# Editing an antibody Fv against a YCII-related protein

The target is a YCII-related domain-containing protein from Solirubrobacterales.

Target sequence: MPSFLFSFRAPRDYAPTADTRADWNGFFQGLSPHLEDIGNPIFSRQSVGETGGATVLGGYTLINAGSLEEARELAAGCPLVTRGGGVEIGEITPLSEMPGATRAGSQTTTA

Starting Fv: VH: EVQLVQSGAEVKKPGASVKVSCKASGYNIQRIYLYWVRQAPGQGLEWIGEIIPQFEMKNFNEKFKSRATLTVDTSTSTAYLELSSLRSEDTAVYYCARFARKTYWGQGTLVTVSS VL: DIQMTQSPSSLSASVGDRVTITCKASQNINFRLAWFQQKPGKAPKGLIYSSSYQYSGVPSRFSGSGSGTDFTLTISSLQPEDFATYYCQQYFGGTNTFGQGTKVEIK

Backbone model:
Amino acid sequence: MPSFLFSFRAPRDYAPTADTRADWNGFFQGLSPHLEDIGNPIFSRQSVGETGGATVLGGYTLINAGSLEEARELAAGCPLVTRGGGVEIGEITPLSEMPGATRAGSQTTTA
Amino acid sequence: EVQLVQSGAEVKKPGASVKVSCKASGYNIQRIYLYWVRQAPGQGLEWIGEIIPQFEMKNFNEKFKSRATLTVDTSTSTAYLELSSLRSEDTAVYYCARFARKTYWGQGTLVTVSS
Amino acid sequence: DIQMTQSPSSLSASVGDRVTITCKASQNINFRLAWFQQKPGKAPKGLIYSSSYQYSGVPSRFSGSGSGTDFTLTISSLQPEDFATYYCQQYFGGTNTFGQGTKVEIK
Repeated sequence: MPSFLFSFRAPRDYAPTADTRADWNGFFQGLSPHLEDIGNPIFSRQSVGETGGATVLGGYTLINAGSLEEARELAAGCPLVTRGGGVEIGEITPLSEMPGATRAGSQTTTA
Repeated sequence: EVQLVQSGAEVKKPGASVKVSCKASGYNIQRIYLYWVRQAPGQGLEWIGEIIPQFEMKNFNEKFKSRATLTVDTSTSTAYLELSSLRSEDTAVYYCARFARKTYWGQGTLVTVSS
Repeated sequence: DIQMTQSPSSLSASVGDRVTITCKASQNINFRLAWFQQKPGKAPKGLIYSSSYQYSGVPSRFSGSGSGTDFTLTISSLQPEDFATYYCQQYFGGTNTFGQGTKVEIK
């Protein structure tokens, strides 16, 4: 069963309130059977290279799901989606499935 | 290996309170929801509530919200359910559980409420 | 208040039979439905989440289907260890509700 990173993208002027806390509580409760790690908020950030855009890195969560499509459907309830932000979703690739990967017991990679 | 180990059986009188413990090992109790579920004799499963300490988030079945308290002591990796104003219909086995790739349940704690 | 209604309440079946259990939600819960197995005197065990996905280590004979309000658990070839009570559970929005259970007994 694949694992996914939810990378939360907040608008630059995002400010948590009591209402947003309730929305996040509902969002995470709806993820709970899929949660691998609820993750952390991120308030301090810097960039190197091209990371531009109207939103900033605001936090992360790790989940499991049957597919990227299911992960997208689970992310749709994120409070940021209706507040000028969103969720960037990545399917986590195990190192054993990397291009040029070798058998277990060898740490040779071609990345 | 994930394990959830609960405190022993309790006998209480109506109007009293009970506090059931659930000690977690094999994972970080702060990062995943822990559920509380009960089962009265001969009956089905009933959700009480859930807690995740990371953001102090709790969700309750409205039936229990006024009487149930969920806490976690992260230093001992132990969760607690406290149920107050006990009635005879609160007689049940109380379970803690965690869900993720695999489900883990405590062994259950029998709480008997009788005069 | 989302209610979950299972059918049947009980059934009798033989080893090798195909068994089907249904669960109906009182409102649309999308795919947020799980199935659990419980044997007498034991804690429940998760079988299915998100309507159709198996928890880790669950035998392939257990499958789930459905979305919205109507859901099905199927056991394709009943084994001796499958005689148990089965519960559906919704986890939609800020709530969780179990069905009343379906007891599967030896015929």

All structures and outcomes here are computed predictions, not verified by measurement.

## Around target Pro33 to Asp37 and the N-terminus

The first mutant is H:Arg31→Leu + H:Tyr35→Leu (H: and L: mark the sequentially numbered heavy and light chains; target residues have no prefix). Against the starting design, our first incumbent, the predicted effect is strongly negative. In CDR-H1, leucine still touches Asp37 but loses arginine's salt bridge to it, along with hydrogen bonds to Ile38, Asn40 and Tyr60. H:Leu35 gives up tyrosine's hydrogen bond to Ser32. Either loss could matter.

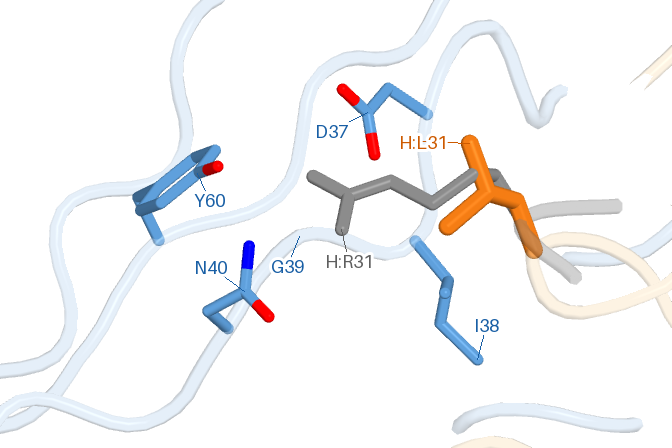
H:Arg31→Leu beside Asp37, Asn40 and Tyr60, with the old side chain gray, the new one orange and target residues blue. In every panel, a dashed line is a polar contact in that particular model; the discussion ignores those that don't recur across predictions.

H:Ala100→Gly + L:Tyr49→Lys is predicted to improve binding and becomes the incumbent. The framework lysine keeps tyrosine's contacts with Met1 and His34 and adds hydrogen bonds to Asn64 and the Pro33 backbone. Its flexible amine plausibly reaches acceptors that the ring cannot. The CDR-H3 glycine, like alanine, only grazes the target, but may also contribute.

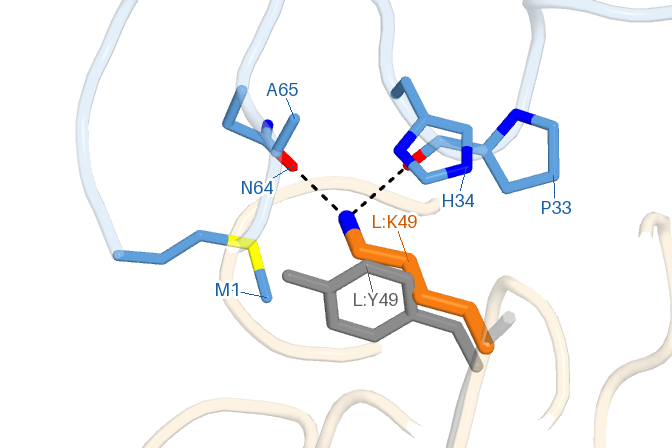
L:Tyr49→Lys near Met1, Pro33, His34 and Asn64.

For H:Arg31→Glu + H:Arg101→Lys, the predicted effect is negative. In CDR-H3, lysine preserves arginine's salt bridge to Glu36 and hydrogen bonds to Met1 and Ser3. Suspicion therefore falls on H:Glu31, which sets a negative charge beside Asp37 and drops the bonds to Asn40 and Tyr60.

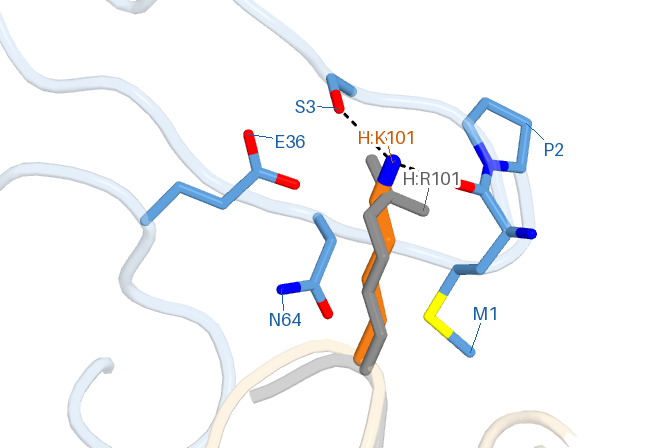
H:Arg101→Lys near Met1, Ser3, Glu36 and Asn64.

## The Phe28 helix and neighbouring loop

H:Tyr33→Trp + H:Phe99→Ser has a positive predicted effect, and both edits are carried forward. Tryptophan lies against Phe28, Gln29 and Ser32 as tyrosine does, leaving Leu35 but adding a hydrogen bond to the Phe28 backbone. An indole offers both a broad face and a donor, which may suit this helix. Serine maintains the Pro33 contact with less bulk. Elsewhere, H:Lys58 and L:Asn96 gain bonds to Asn25 and Gln29 respectively, while H:Tyr35 loses its bond to Ser32.

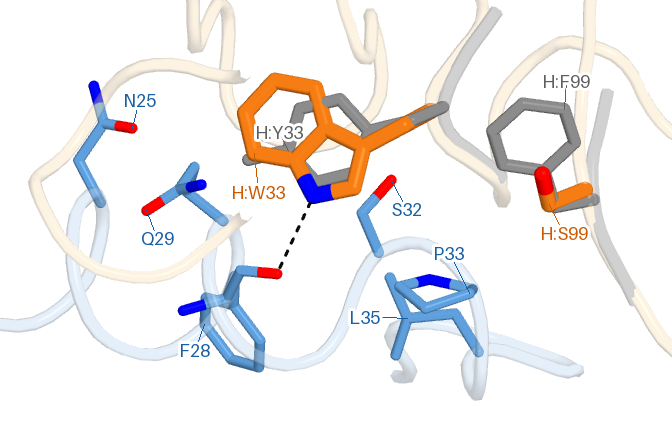
H:Tyr33→Trp + H:Phe99→Ser with Phe28, Gln29, Ser32 and Pro33.

H:Phe55→Leu + L:Thr95→His leaves predicted binding about the same, so the incumbent stays. In CDR-H2, leucine keeps the Ile38 contact and trades Pro41 for Phe28, apparently an even hydrophobic exchange. Gln29 loses bonds to L:95 and L:Asn96 but gains one to H:Glu50.

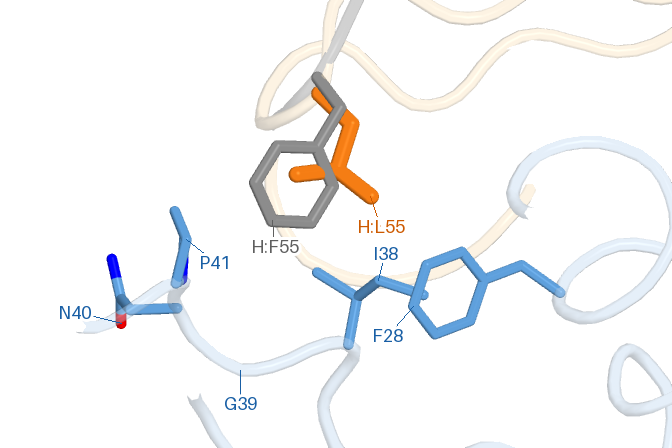
H:Phe55→Leu among Phe28, Ile38 and Pro41.

H:Lys58→Pro + H:Arg101→Asn is predicted to impair binding. Short, neutral asparagine retains none of arginine's links to Met1, Ser3 and Glu36. Proline, which constrains the backbone, loses the main-chain bond to Asn25. With two sites disturbed, neither edit can take all the blame.

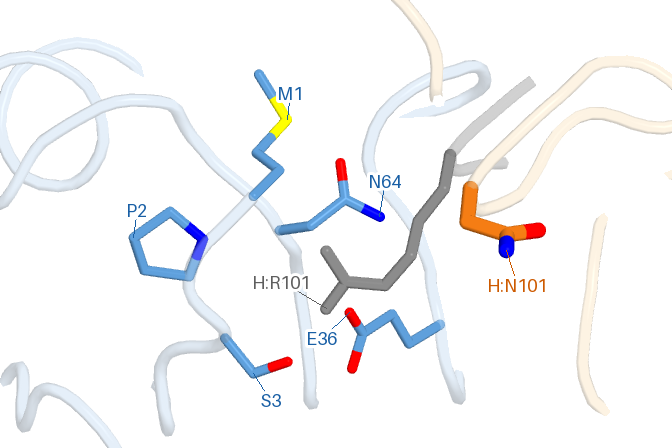
H:Arg101→Asn near Met1, Ser3 and Glu36.

With H:Arg31→Tyr + H:Asn59→Leu, the predicted effect is strongly negative. Tyrosine rests on Asp37 and Ile38 and keeps the backbone bond to Ile38, but the salt bridge is gone. H:Leu59 still touches Gln29 yet cannot replace asparagine's hydrogen bond to Asn25, which also loses its bond to H:Lys58. Packing seems a poor substitute for these polar pairings.

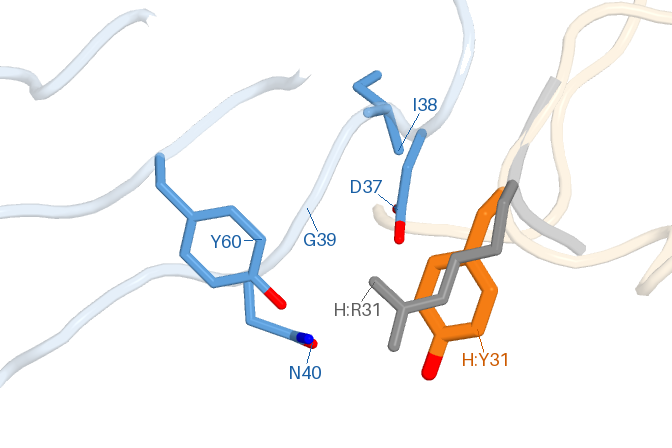
H:Arg31→Tyr beside Asp37, Ile38 and Asn40.

## From Asn25 to His34 and the light-chain contacts

H:Asn59→Glu + L:Tyr91→Lys is predicted to impair binding severely. The same two bonds to Asn25 disappear; glutamate lacks asparagine's donor group. In CDR-L3, lysine keeps touching Pro33 but forfeits tyrosine's packing against Gly30 and His34 and its hydrogen bonds to Gln29 and His34. The ring probably fits this surface better than a charged chain.

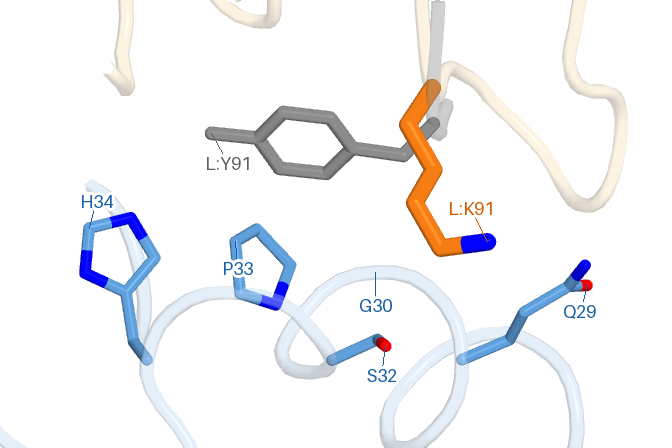
L:Tyr91→Lys with Gln29, Gly30, Pro33 and His34.

The mutant H:Met57→Ile + L:Phe31→Met + L:Tyr55→Ser + L:Asn96→Gly has a large negative predicted effect. Branched isoleucine touches Gln29 in place of Trp24, which the longer methionine reaches. All three light-chain positions disengage: L:31 from Glu73 and Leu74, L:55 from a faint contact with Pro33, and L:96 from its bond to Gln29. H:Trp33 also slips off Phe28, so the damage may be cumulative.

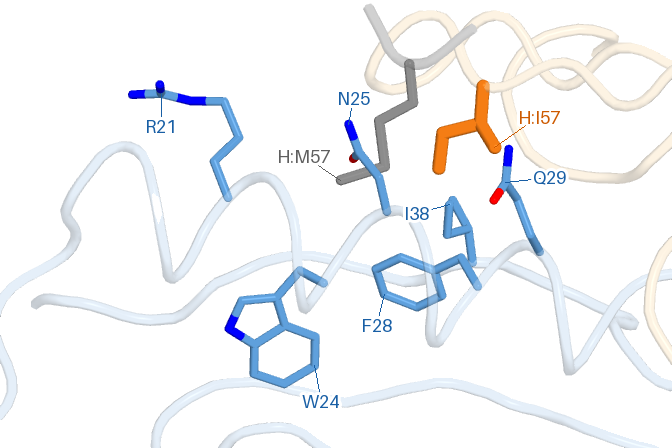
H:Met57→Ile near Trp24, Asn25, Phe28 and Gln29.

Next, H:Gly100→Asn + H:Arg101→Lys + L:Tyr91→Asp + L:Asn96→Ser is predicted to impair binding greatly. H:Asn100 only brushes the target, and H:Lys101 holds Glu36 and Ser3, though it releases Met1. L:Asp91 keeps only Pro33 of tyrosine's partners, and L:Ser96 loses the Gln29 bond. This again suggests, without isolating it, a role for L:Tyr91.

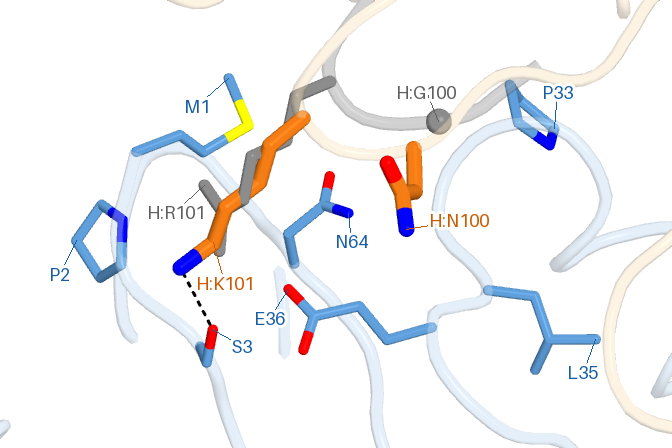
H:Arg101→Lys + H:Gly100→Asn with Met1, Ser3, Pro33 and Glu36.

## The Asp37 to Pro41 loop

The predicted effect of H:Arg31→Thr + L:Ser50→Leu is strongly negative. Threonine preserves the backbone bond to Ile38 but offers Asp37 no countercharge. In CDR-L2, leucine replaces serine's hydrogen bonds to His34 and Glu70 with packing alone, probably a poor trade beside polar side chains.

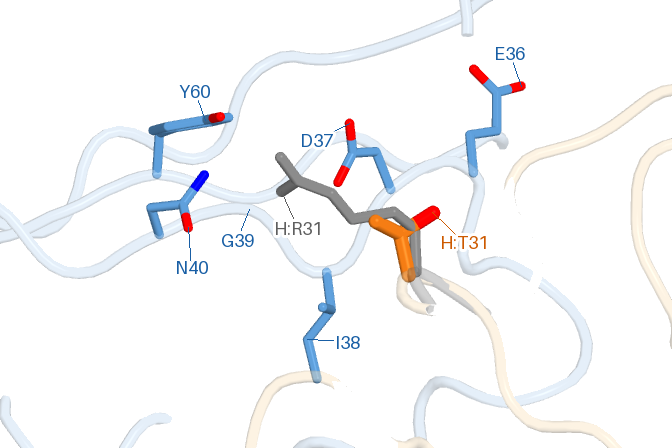
H:Arg31→Thr beside Asp37, Ile38 and Asn40.

For H:Arg31→Lys + L:Tyr53→Lys, the predicted effect is roughly neutral, and the incumbent stands. H:Lys31 reproduces arginine's salt bridge and its bonds to Ile38 and Asn40, suggesting that either positive side chain serves. L:Lys53 touches Glu70 instead of Met1 and Gly66, with no evident net benefit.

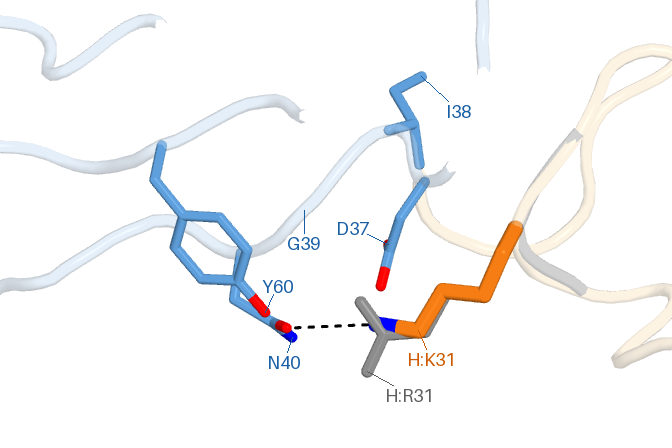
H:Arg31→Lys beside Asp37, Ile38 and Asn40.

H:Phe55→Gln + L:Phe92→Pro makes little difference to predicted binding and is not kept. Glutamine retains the Ile38 contact and the backbone bond to Arg21 but loses Pro41. Proline settles against Gln29 and Gly30, where phenylalanine hardly engages, while two light-chain bonds to Gln29 give way to one from H:Glu50. Gains and losses may cancel.

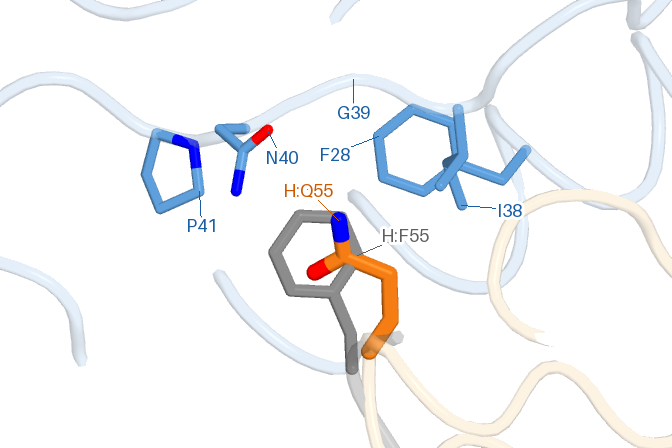
H:Phe55→Gln among Phe28, Ile38 and Pro41.

Together, H:Arg31→Lys + H:Ile52→Val + H:Phe55→Tyr + L:Arg32→His are predicted to improve binding, and all four enter the incumbent. Tyrosine extends phenylalanine's contacts with Ile38 and Pro41 to Phe28, Gly39 and Asn40. Lysine keeps the Asp37 salt bridge, H:Gln54 takes over the Asn40 bond, and valine still touches Ile38. L:His32 stays against Gly30 but loses arginine's bonds to the Gly30 and Leu74 backbones. The broader tyrosine footprint is a plausible source of the gain, though no mutant tests it alone.

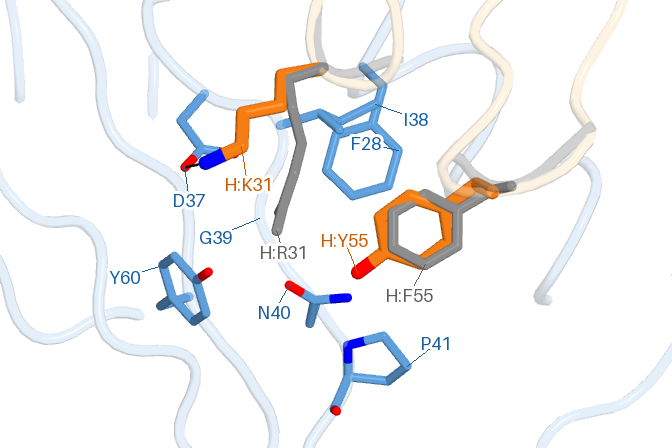
H:Phe55→Tyr + H:Arg31→Lys with Phe28 and the Asp37 to Pro41 loop.

H:Tyr55→Arg + L:Phe92→Tyr leaves predicted binding essentially unchanged, and the incumbent remains. Arginine gives up packing against Gly39 and Pro41 but bonds to the backbones of Ile38, Gly39 and Tyr60, perhaps in compensation. L:92 bonds to Gln29 through its backbone with either ring.

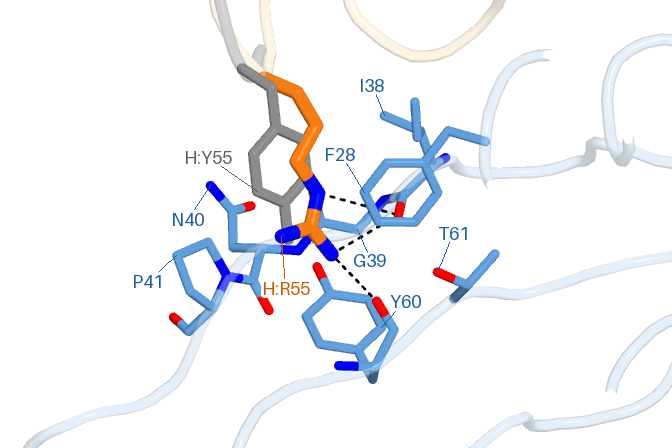
H:Tyr55→Arg near Ile38, Gly39, Pro41 and Tyr60.

## The whole interface

The best design carries H:Arg31→Lys + H:Tyr33→Trp + H:Ile52→Val + H:Phe55→Tyr + H:Phe99→Ser + H:Ala100→Gly + L:Arg32→His + L:Tyr49→Lys. Relative to the start, the predicted effect is strongly positive.

Its sequence: VH: EVQLVQSGAEVKKPGASVKVSCKASGYNIQKIWLYWVRQAPGQGLEWIGEIVPQYEMKNFNEKFKSRATLTVDTSTSTAYLELSSLRSEDTAVYYCARSGRKTYWGQGTLVTVSS VL: DIQMTQSPSSLSASVGDRVTITCKASQNINFHLAWFQQKPGKAPKGLIKSSSYQYSGVPSRFSGSGSGTDFTLTISSLQPEDFATYYCQQYFGGTNTFGQGTKVEIK

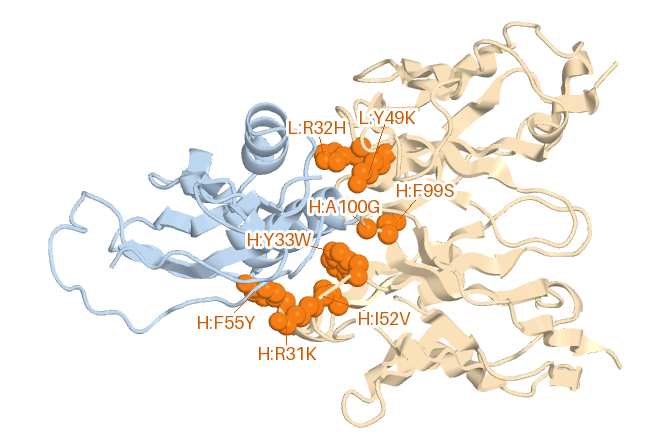
The final complex, with the target pale blue, the binder pale orange and side chains that differ from the start as orange spheres.

The predictions favor long, positive side chains facing the target's adjacent acids: lysine or arginine at H:31 for Asp37, and arginine at H:101 for Glu36. From Phe28 to His34, they favor tryptophan at H:33, tyrosine at L:91 and lysine at L:49, alongside small residues at H:99 and H:100. Compact hydrogen-bonding residues appear to suit H:59, facing Asn25, and L:50, facing His34. H:55 tolerates varied chemistry over Ile38, with tyrosine packing most broadly.

Because edits always come in groups, these preferences are inferences. They argue against neutral or acidic residues at H:31, a short neutral residue at H:101, charged replacements for L:Tyr91, and leucine in place of the hydrogen-bonding side chains at H:35, H:59 and L:50.